# Mutations in a minibinder against an Amphimedon queenslandica death domain-containing protein

The target was a death domain-containing protein from Amphimedon queenslandica.

Target sequence: PVESNNGTQIKQVNHQSSDKNLLDKEPKLKDLHRLFDSSAAHFLTIGTALDVEVDDLSHSEKSTSDKLRAVFKRWIDSNEGVTWRNALKVCEDYPEKFGKVKAGVDKFLESDRALKEYLK

Starting minibinder: SEEEKALREKIKMLEEILEPIAITLLRLNVRLMLIEDSKNPDKVRAAETTAEIKEYEKIYNALLQAIQEAEEKLQ

Predicted complex (target, then binder):
């Protein structure tokens, strides 16, 4: 009964929020880079999970932070599933690598800054 | 007119109260989305968040109605 009522209310809220569903908004590169930087050593995991080419980056002399930024730029430029939902899914699929990142992303998405940037 | 000035001040005051309530509703809706989209959703937190949303919606709608009534008196 709660699921049925929640389903109806969620459907109405989801309809109203389909244009304002933060999880379906495209992350900006600077936000992704900042929030994931503490786990930049795992840029290969992120790239593979997001289906981004990474072979040339693994041979590069760039810092892991710069490689991470390149991965996210390639992802954003691909226009394939570029959403906060999919960024969070990477974190949940690899909790030992990105558990603290996941917490930081959750906190950011609830913040006034994210609400103004992504929902206004 | 003094009555018109008082009504405009009332509307401005109500709008200033409404804004943080609207922002709180947005934040709570994001919180609920994060809970429900997680791998292992906490159903107790989701229910509590949903209840909070409904309480803030009541306040929001009451304030919006008060603004509309004051605007009608200005016409």
């Amino acid at each position: 009964p709660v699921e049925s009522n929640n389903g109806t209310q969620i459907k109405q809220v989801n309809h109203q929020s389909s244009d304002k569903n933060l999880l379906d908004k495209e992350p900006k590169l600077k936000d992704l880079h900042r929030l994931f930087d503490s786990s930049a050593a795992h840029f290969l995991t992120i790239g593979t999970a997001l289906d981004v080419e990474v072979d040339d980056l693994s041979h590069s002399e760039k810092s892991t932070s710069d490689k991470l930024r390149a991965v996210f730029k390639r992802w954003i430029d691909s226009n394939e599933g570029v959403t906060w939902r999919n960024a969070l899914k990477v974190c949940e699929d690899y909790p030992e690598k990105f558990g603290k990142v996941k917490a930081g992303v959750d906190k950011f998405l609830e913040s006034d800054r994210a609400l103004k940037e992504y929902l206004k | 007119s003094e009555e018109e000035k008082a009504l405009r001040e009332k509307i401005k005051m109500l709008e200033e109260i409404l804004e943080p309530i609207a922002i709180t509703l947005l934040r709570l809706n994001v919180r609920l989305m994060l809970i429900e989209d997680s791998k292992n959703p906490d159903k107790v937190r989701a229910a509590e968040t949903t209840a909070e949303i409904k309480e803030y919606e009541k306040i929001y709608n009451a304030l919006l109605q008060a603004i509309q009534e004051a605007e009608e008196k200005l016409q």

All structures and effects on binding reported here were computed, and none was measured.

## L34H

The binder mutation L34H was predicted to diminish binding greatly. Leu34, on the first helix, had packed against target Asp106 and Leu109, whereas the mutant could not be placed reliably on the target. A polar imidazole probably suited this site less well than an aliphatic chain.

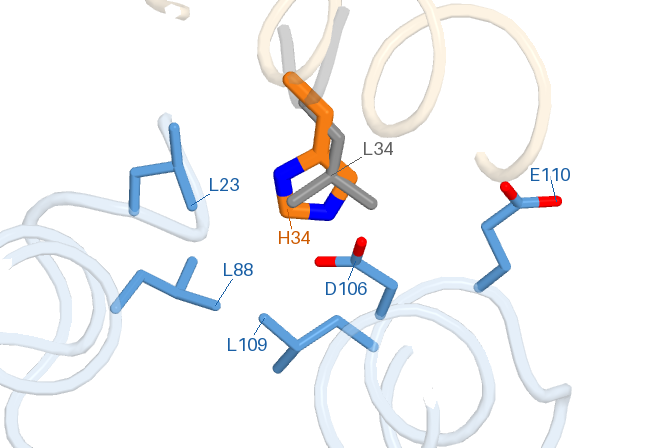
L34H overlaid on the earlier pose near Asp106 and Leu109, with the old side chain gray, the new one orange and target residues blue. Dashes in these pictures mark polar contacts in a single prediction; the description keeps to bonds found in a majority of the models.

## R27K, N29D and R31L

Together, R27K, N29D and R31L ranked far worse, with no dependable pose. Binder Arg27 and Arg31 had formed salt bridges to target Asp112 and Glu110, respectively, while Asn29 had no persistent contact. Removing positive charge and adding negative charge opposite this acidic patch plausibly hurt, although no single mutation could be blamed.

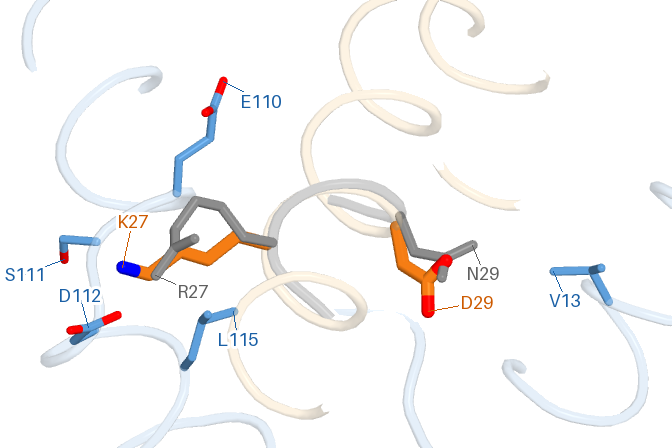
R27K and N29D overlaid on the earlier pose, with target Val13, Glu110 and Asp112.

## K39R

K39R came out ahead in the prediction and became the working design. In a shifted pose, this binder loop residue kept its packing and backbone-mediated hydrogen bonds with target Glu92 and gained a salt bridge to Asp93. Arginine's longer reach and broad guanidinium group probably made that pairing possible.

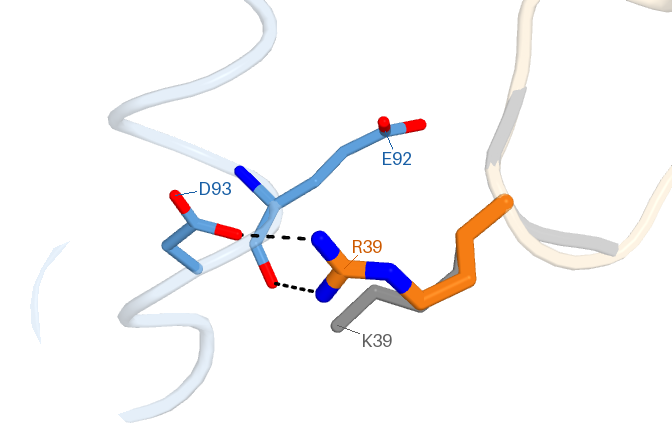
K39R beside target Glu92 and Asp93.

## V30S

V30S was computed to be unfavorable and was not retained. Binder Val30 had packed against target Leu22, Leu109 and Glu110. As the pose moved, serine exchanged these contacts for a hydrogen bond to the Leu109 backbone, apparently poor compensation for leaving the leucines less well covered.

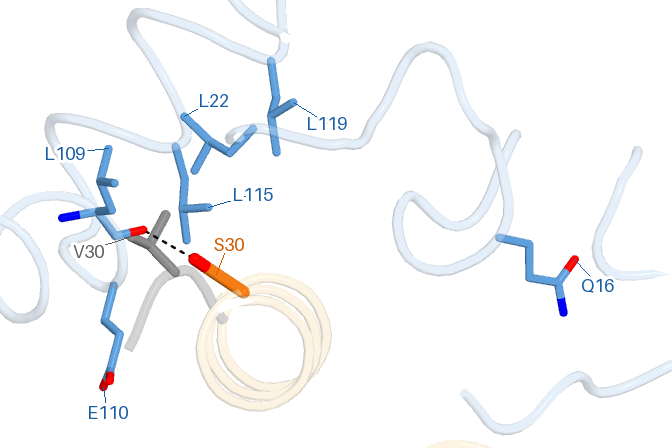
V30S with target Leu22, Leu109 and Glu110.

## D37H

D37H ranked worse than the working design. Histidine still packed against target Leu23 and Arg85 but lost the salt bridge that binder Asp37 had made to Arg85. The binder shifted, bringing its Met33 against Leu23. The missing charge, the bulk of the ring, or both may have been responsible.

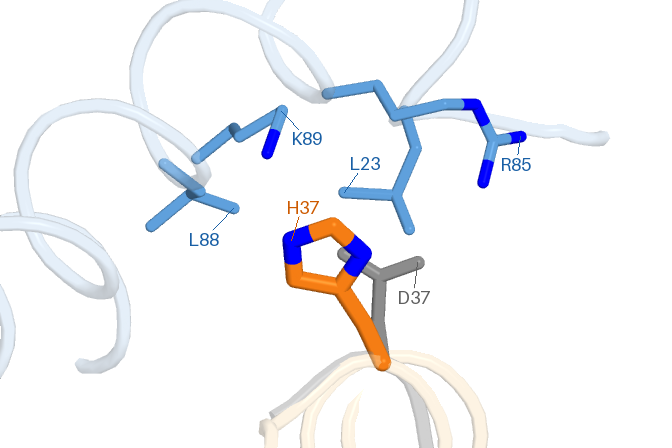
D37H near target Leu23 and Arg85, with the old binder overlaid on the new pose.

## I23R, V30N and R31L

The combination of I23R, V30N and R31L fell far behind in the prediction, and its placement was uncertain. Binder Ile23 had only grazed target Asp112 and Leu115. The other mutations put a polar amide at the Val30 packing site and removed the charge that paired with target Glu110. Either could have been costly, but their effects were not separated.

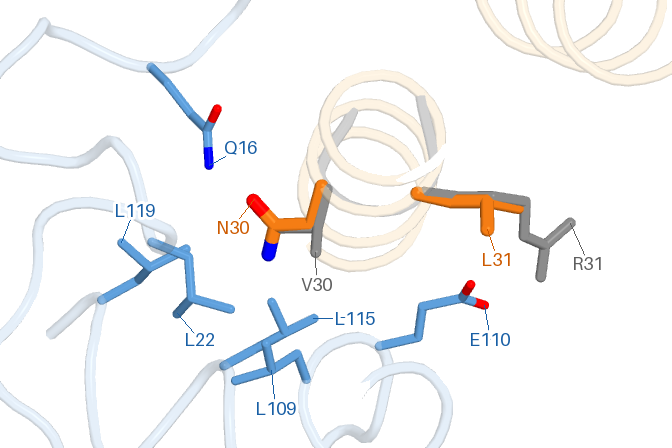
V30N and R31L overlaid on the earlier pose, near target Leu22, Leu109 and Glu110.

## M33Q and D37A

M33Q with D37A was predicted to boost binding, and both entered the working design. Binder Met33 had packed against target Asn21. In the adjusted pose, glutamine kept that contact, packed against Leu23 and hydrogen-bonded to the backbone of Lys20 and Leu22. Binder Ala37 gave up the Arg85 salt bridge and only brushed the target.

That bridge was therefore dispensable here, suggesting that histidine's bulk had contributed to the D37H result. The gain could not be assigned to either mutation alone.

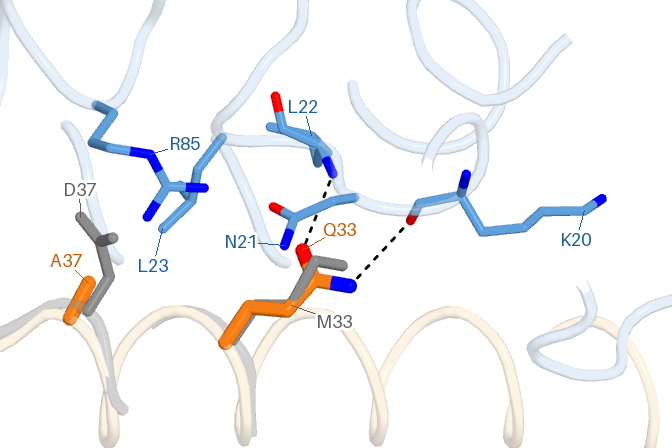
M33Q and D37A near target Lys20 to Leu23 and Arg85, with the old binder overlaid on the new pose.

## R27N, R39Y and E57L

The mutant carrying R27N, R39Y and E57L was predicted to be deleterious. Salt bridges to target Asp112 and Asp93 gave way to hydrogen bonds from binder Asn27 and Tyr39, respectively. Leu57, on the second helix, made only glancing contact with target Ile10 and Asn14. As the pose shifted, binder Leu34 gained contact with target Glu110 and Gln33 lost contact with target Leu23. Neutral side chains probably complemented the aspartates less well than arginines.

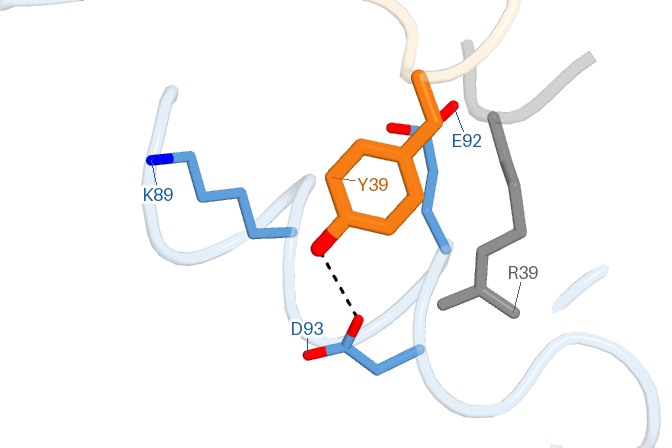
R39Y with target Lys89, Glu92 and Asp93.

## L26A, V30S and L34M

L26A, V30S and L34M were jointly computed to be highly unfavorable, leaving no well-defined complex. The original binder residues had together covered target Leu22, Leu109 and Leu115. V30S had already ranked worse alone, and shortening Leu26 probably removed more nonpolar packing. Methionine's own effect remained unknown.

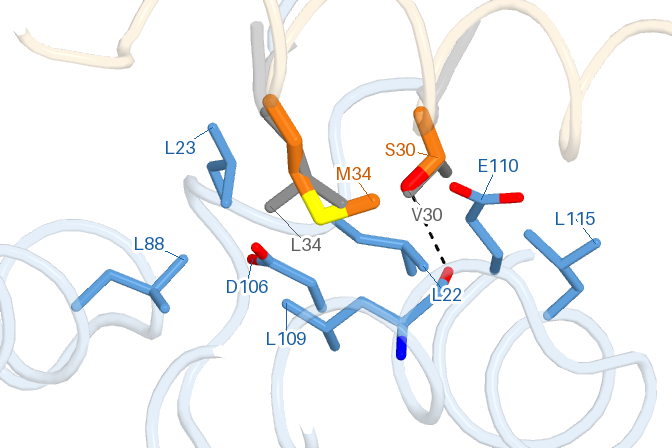
L34M and V30S near target Leu22, Asp106, Leu109 and Leu115.

## L25F, L26F and Q33Y

Introducing L25F, L26F and Q33Y was predicted to diminish binding sharply, and no trustworthy pose emerged. Binder Leu25 and Leu26 had rested against target Val13 and Leu115, respectively, and Gln33 against the stretch from Lys20 to Leu23. The larger, rigid aromatic rings may collectively have crowded the interface.

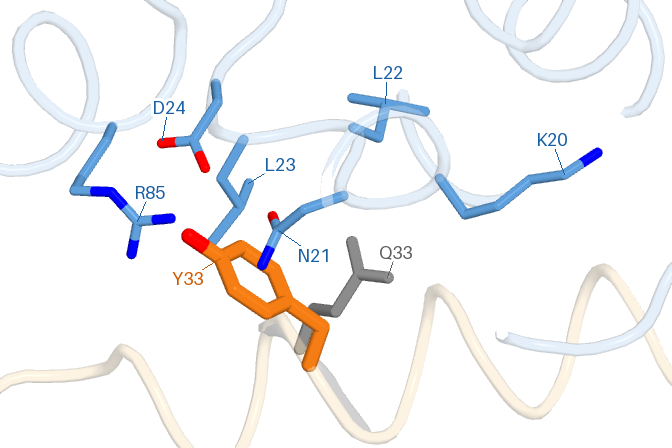
Q33Y overlaid on the earlier pose, beside target Lys20 to Asp24.

## E9A

E9A was predicted to be neutral and was not adopted. Neither side chain at this position on the binder's first helix engaged the target consistently. A shift in pose let binder Asn29 pack against and hydrogen-bond to target Gln16, with no evident benefit.

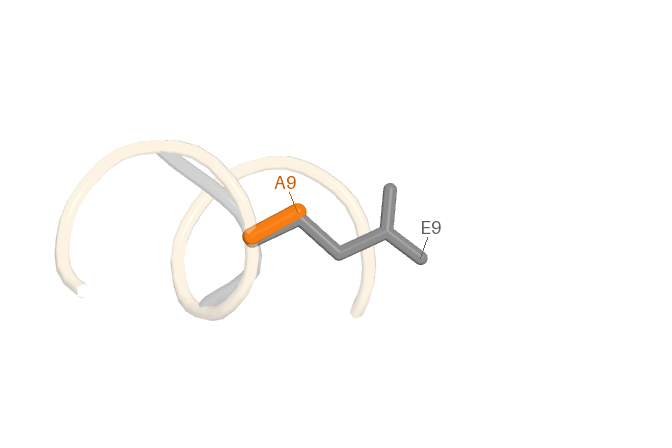
E9A with the old binder overlaid on the new pose and no target residue close enough to draw.

## I23M, R45Y and Y60H

I23M, R45Y and Y60H together ranked better and were all carried forward. Where binder Ile23 had made marginal contact, methionine packed against target Asp112, Leu115 and Lys116 in a shifted pose. On the second helix, position 45 stayed clear of the target, and His60 lost the tyrosine's contact with target Val13. Methionine's longer, flexible chain offered the likeliest explanation, though it was not tested alone.

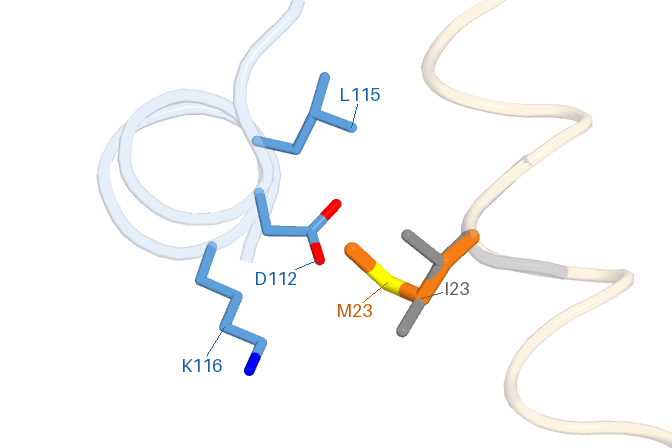
I23M near target Asp112, Leu115 and Lys116, with the old binder overlaid on the new pose.

## S38T, Q68Y and E69S

With S38T, Q68Y and E69S, the ranking was essentially unchanged, and the working design stood. The pose moved, and binder Thr38 lacked the serine's hydrogen bond to target Glu92, merely skimming Glu92 and Lys102. Binder positions 68 and 69 had no lasting target contact before or after. The loop hydrogen bond thus appeared to add little.

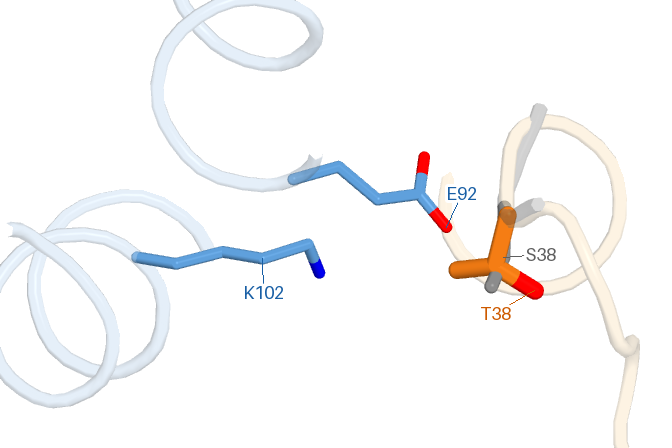
S38T beside target Glu92 and Lys102.

## L26W, Q33V and N61Q

The L26W, Q33V and N61Q mutant came out far behind in the prediction and lacked a credible pose. Tryptophan added considerable bulk where binder Leu26 had met target Leu115, and valine could not reproduce the side-chain hydrogen bonds of Gln33. Binder Asn61 had lain outside the interface, making its replacement the least likely cause.

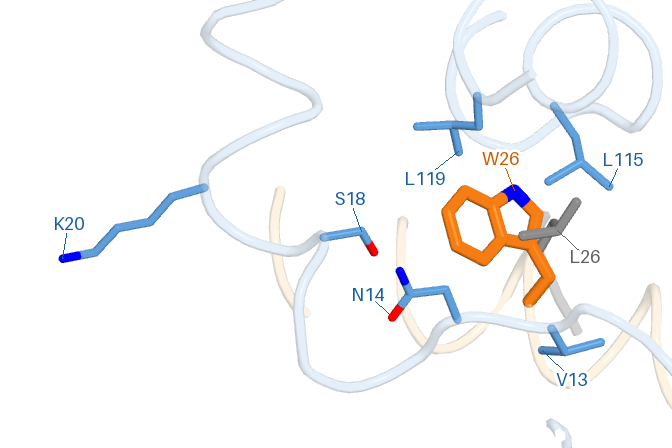
L26W with target Val13, Lys20, Leu115 and Leu119.

## L26W and E57Y

L26W paired with E57Y also ranked far worse. Binder Trp26 packed against target Leu115 and reached Leu119, while position 57 made no stable contact. However, the pose changed: binder Met23 lost target Lys116, Val30 lost target Leu115, and Arg39 approached the like-charged target Lys89. The indole probably gained its contact by displacing its neighbors, although it was never the sole mutation.

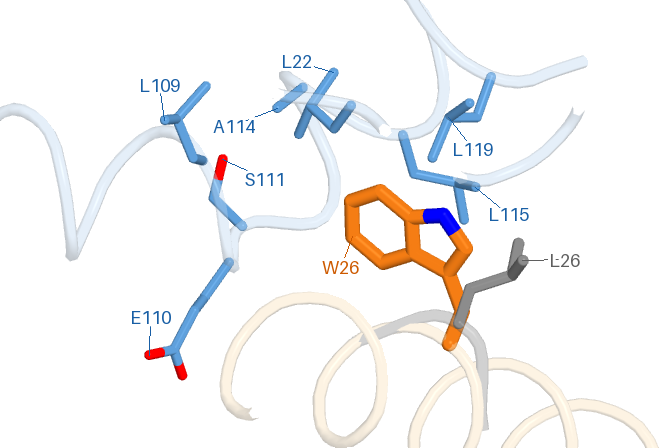
L26W near target Leu22, Leu109, Leu115 and Leu119.

## L34I

L34I came out about level in the prediction and was not kept. Isoleucine preserved packing against target Asp106 and Leu109 but not Leu23, and binder Arg39 lost its hydrogen bond to the target Glu92 backbone. Set against L34H, this suggested that aliphatic character mattered more than exact branching.

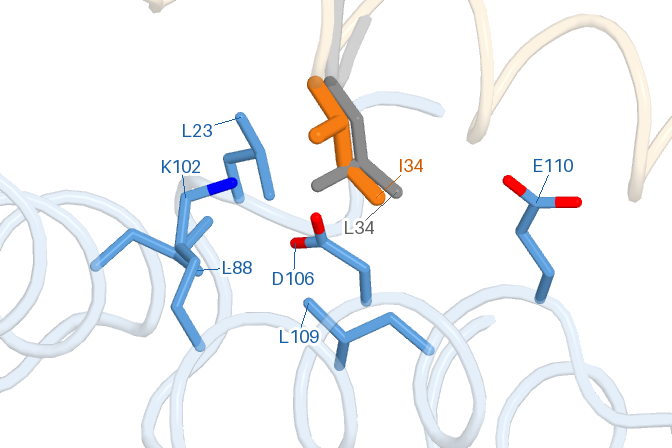
L34I with target Leu23, Asp106 and Leu109.

## Q33S, N61I and K73V

Q33S, N61I and K73V were together predicted to be neutral, leaving the working design in place. Binder Ser33 still packed against target Leu23 but lost the Asn21 contact and the hydrogen bonds to the target backbone. Arg39 again lost its bond to the target Glu92 backbone, and binder positions 61 and 73 remained away from the interface. The contacts did not explain this tolerance, which cautioned against crediting the earlier gain to Gln33's hydrogen bonds.

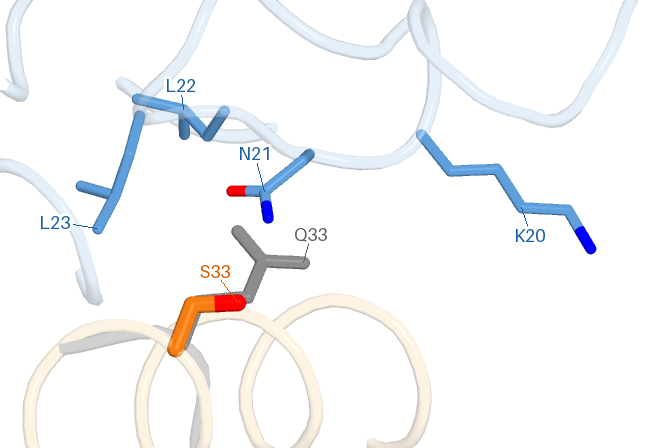
Q33S beside target Lys20 to Leu23.

## The resulting design and the target's preferences

The best design carried I23M, M33Q, D37A, K39R, R45Y and Y60H. It ranked far better than the starting minibinder, and its interface was predicted with confidence.

Final sequence: SEEEKALREKIKMLEEILEPIAMTLLRLNVRLQLIEASRNPDKVYAAETTAEIKEYEKIHNALLQAIQEAEEKLQ

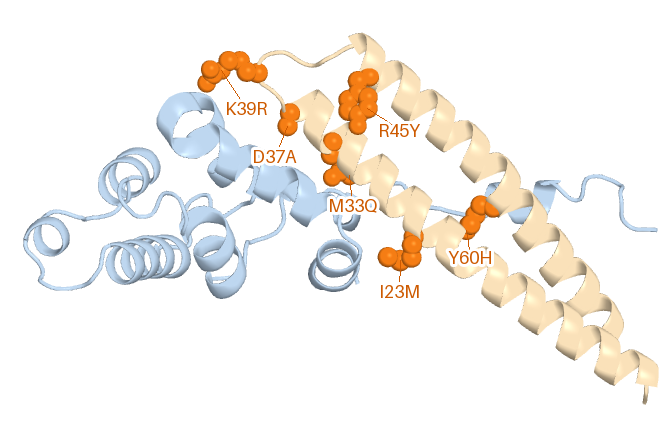
The final complex, with the target pale blue, the binder pale orange and side chains differing from the start as orange spheres.

The predictions favored an interface carried by the binder's first helix and the following loop. Its center was aliphatic, with Leu26, Val30 and leucine or isoleucine at 34 facing the target's leucines, chiefly Leu22, Leu109 and Leu115. Met23 extended the packing to target Lys116. Around this center, binder Arg27, Arg31 and Arg39 paired with target Asp112, Glu110 and Asp93, respectively, with only Arg39 supported by a single-mutation comparison. Glutamine or serine at binder position 33, alongside a small Ala37, suited the surface near target Leu23.

The predictions argued against polar residues at binder positions 30 and 34 and histidine at 37. On the less direct evidence of combined mutants, they also disfavored aromatic bulk at 26 and removal of the arginines facing the target's acidic residues.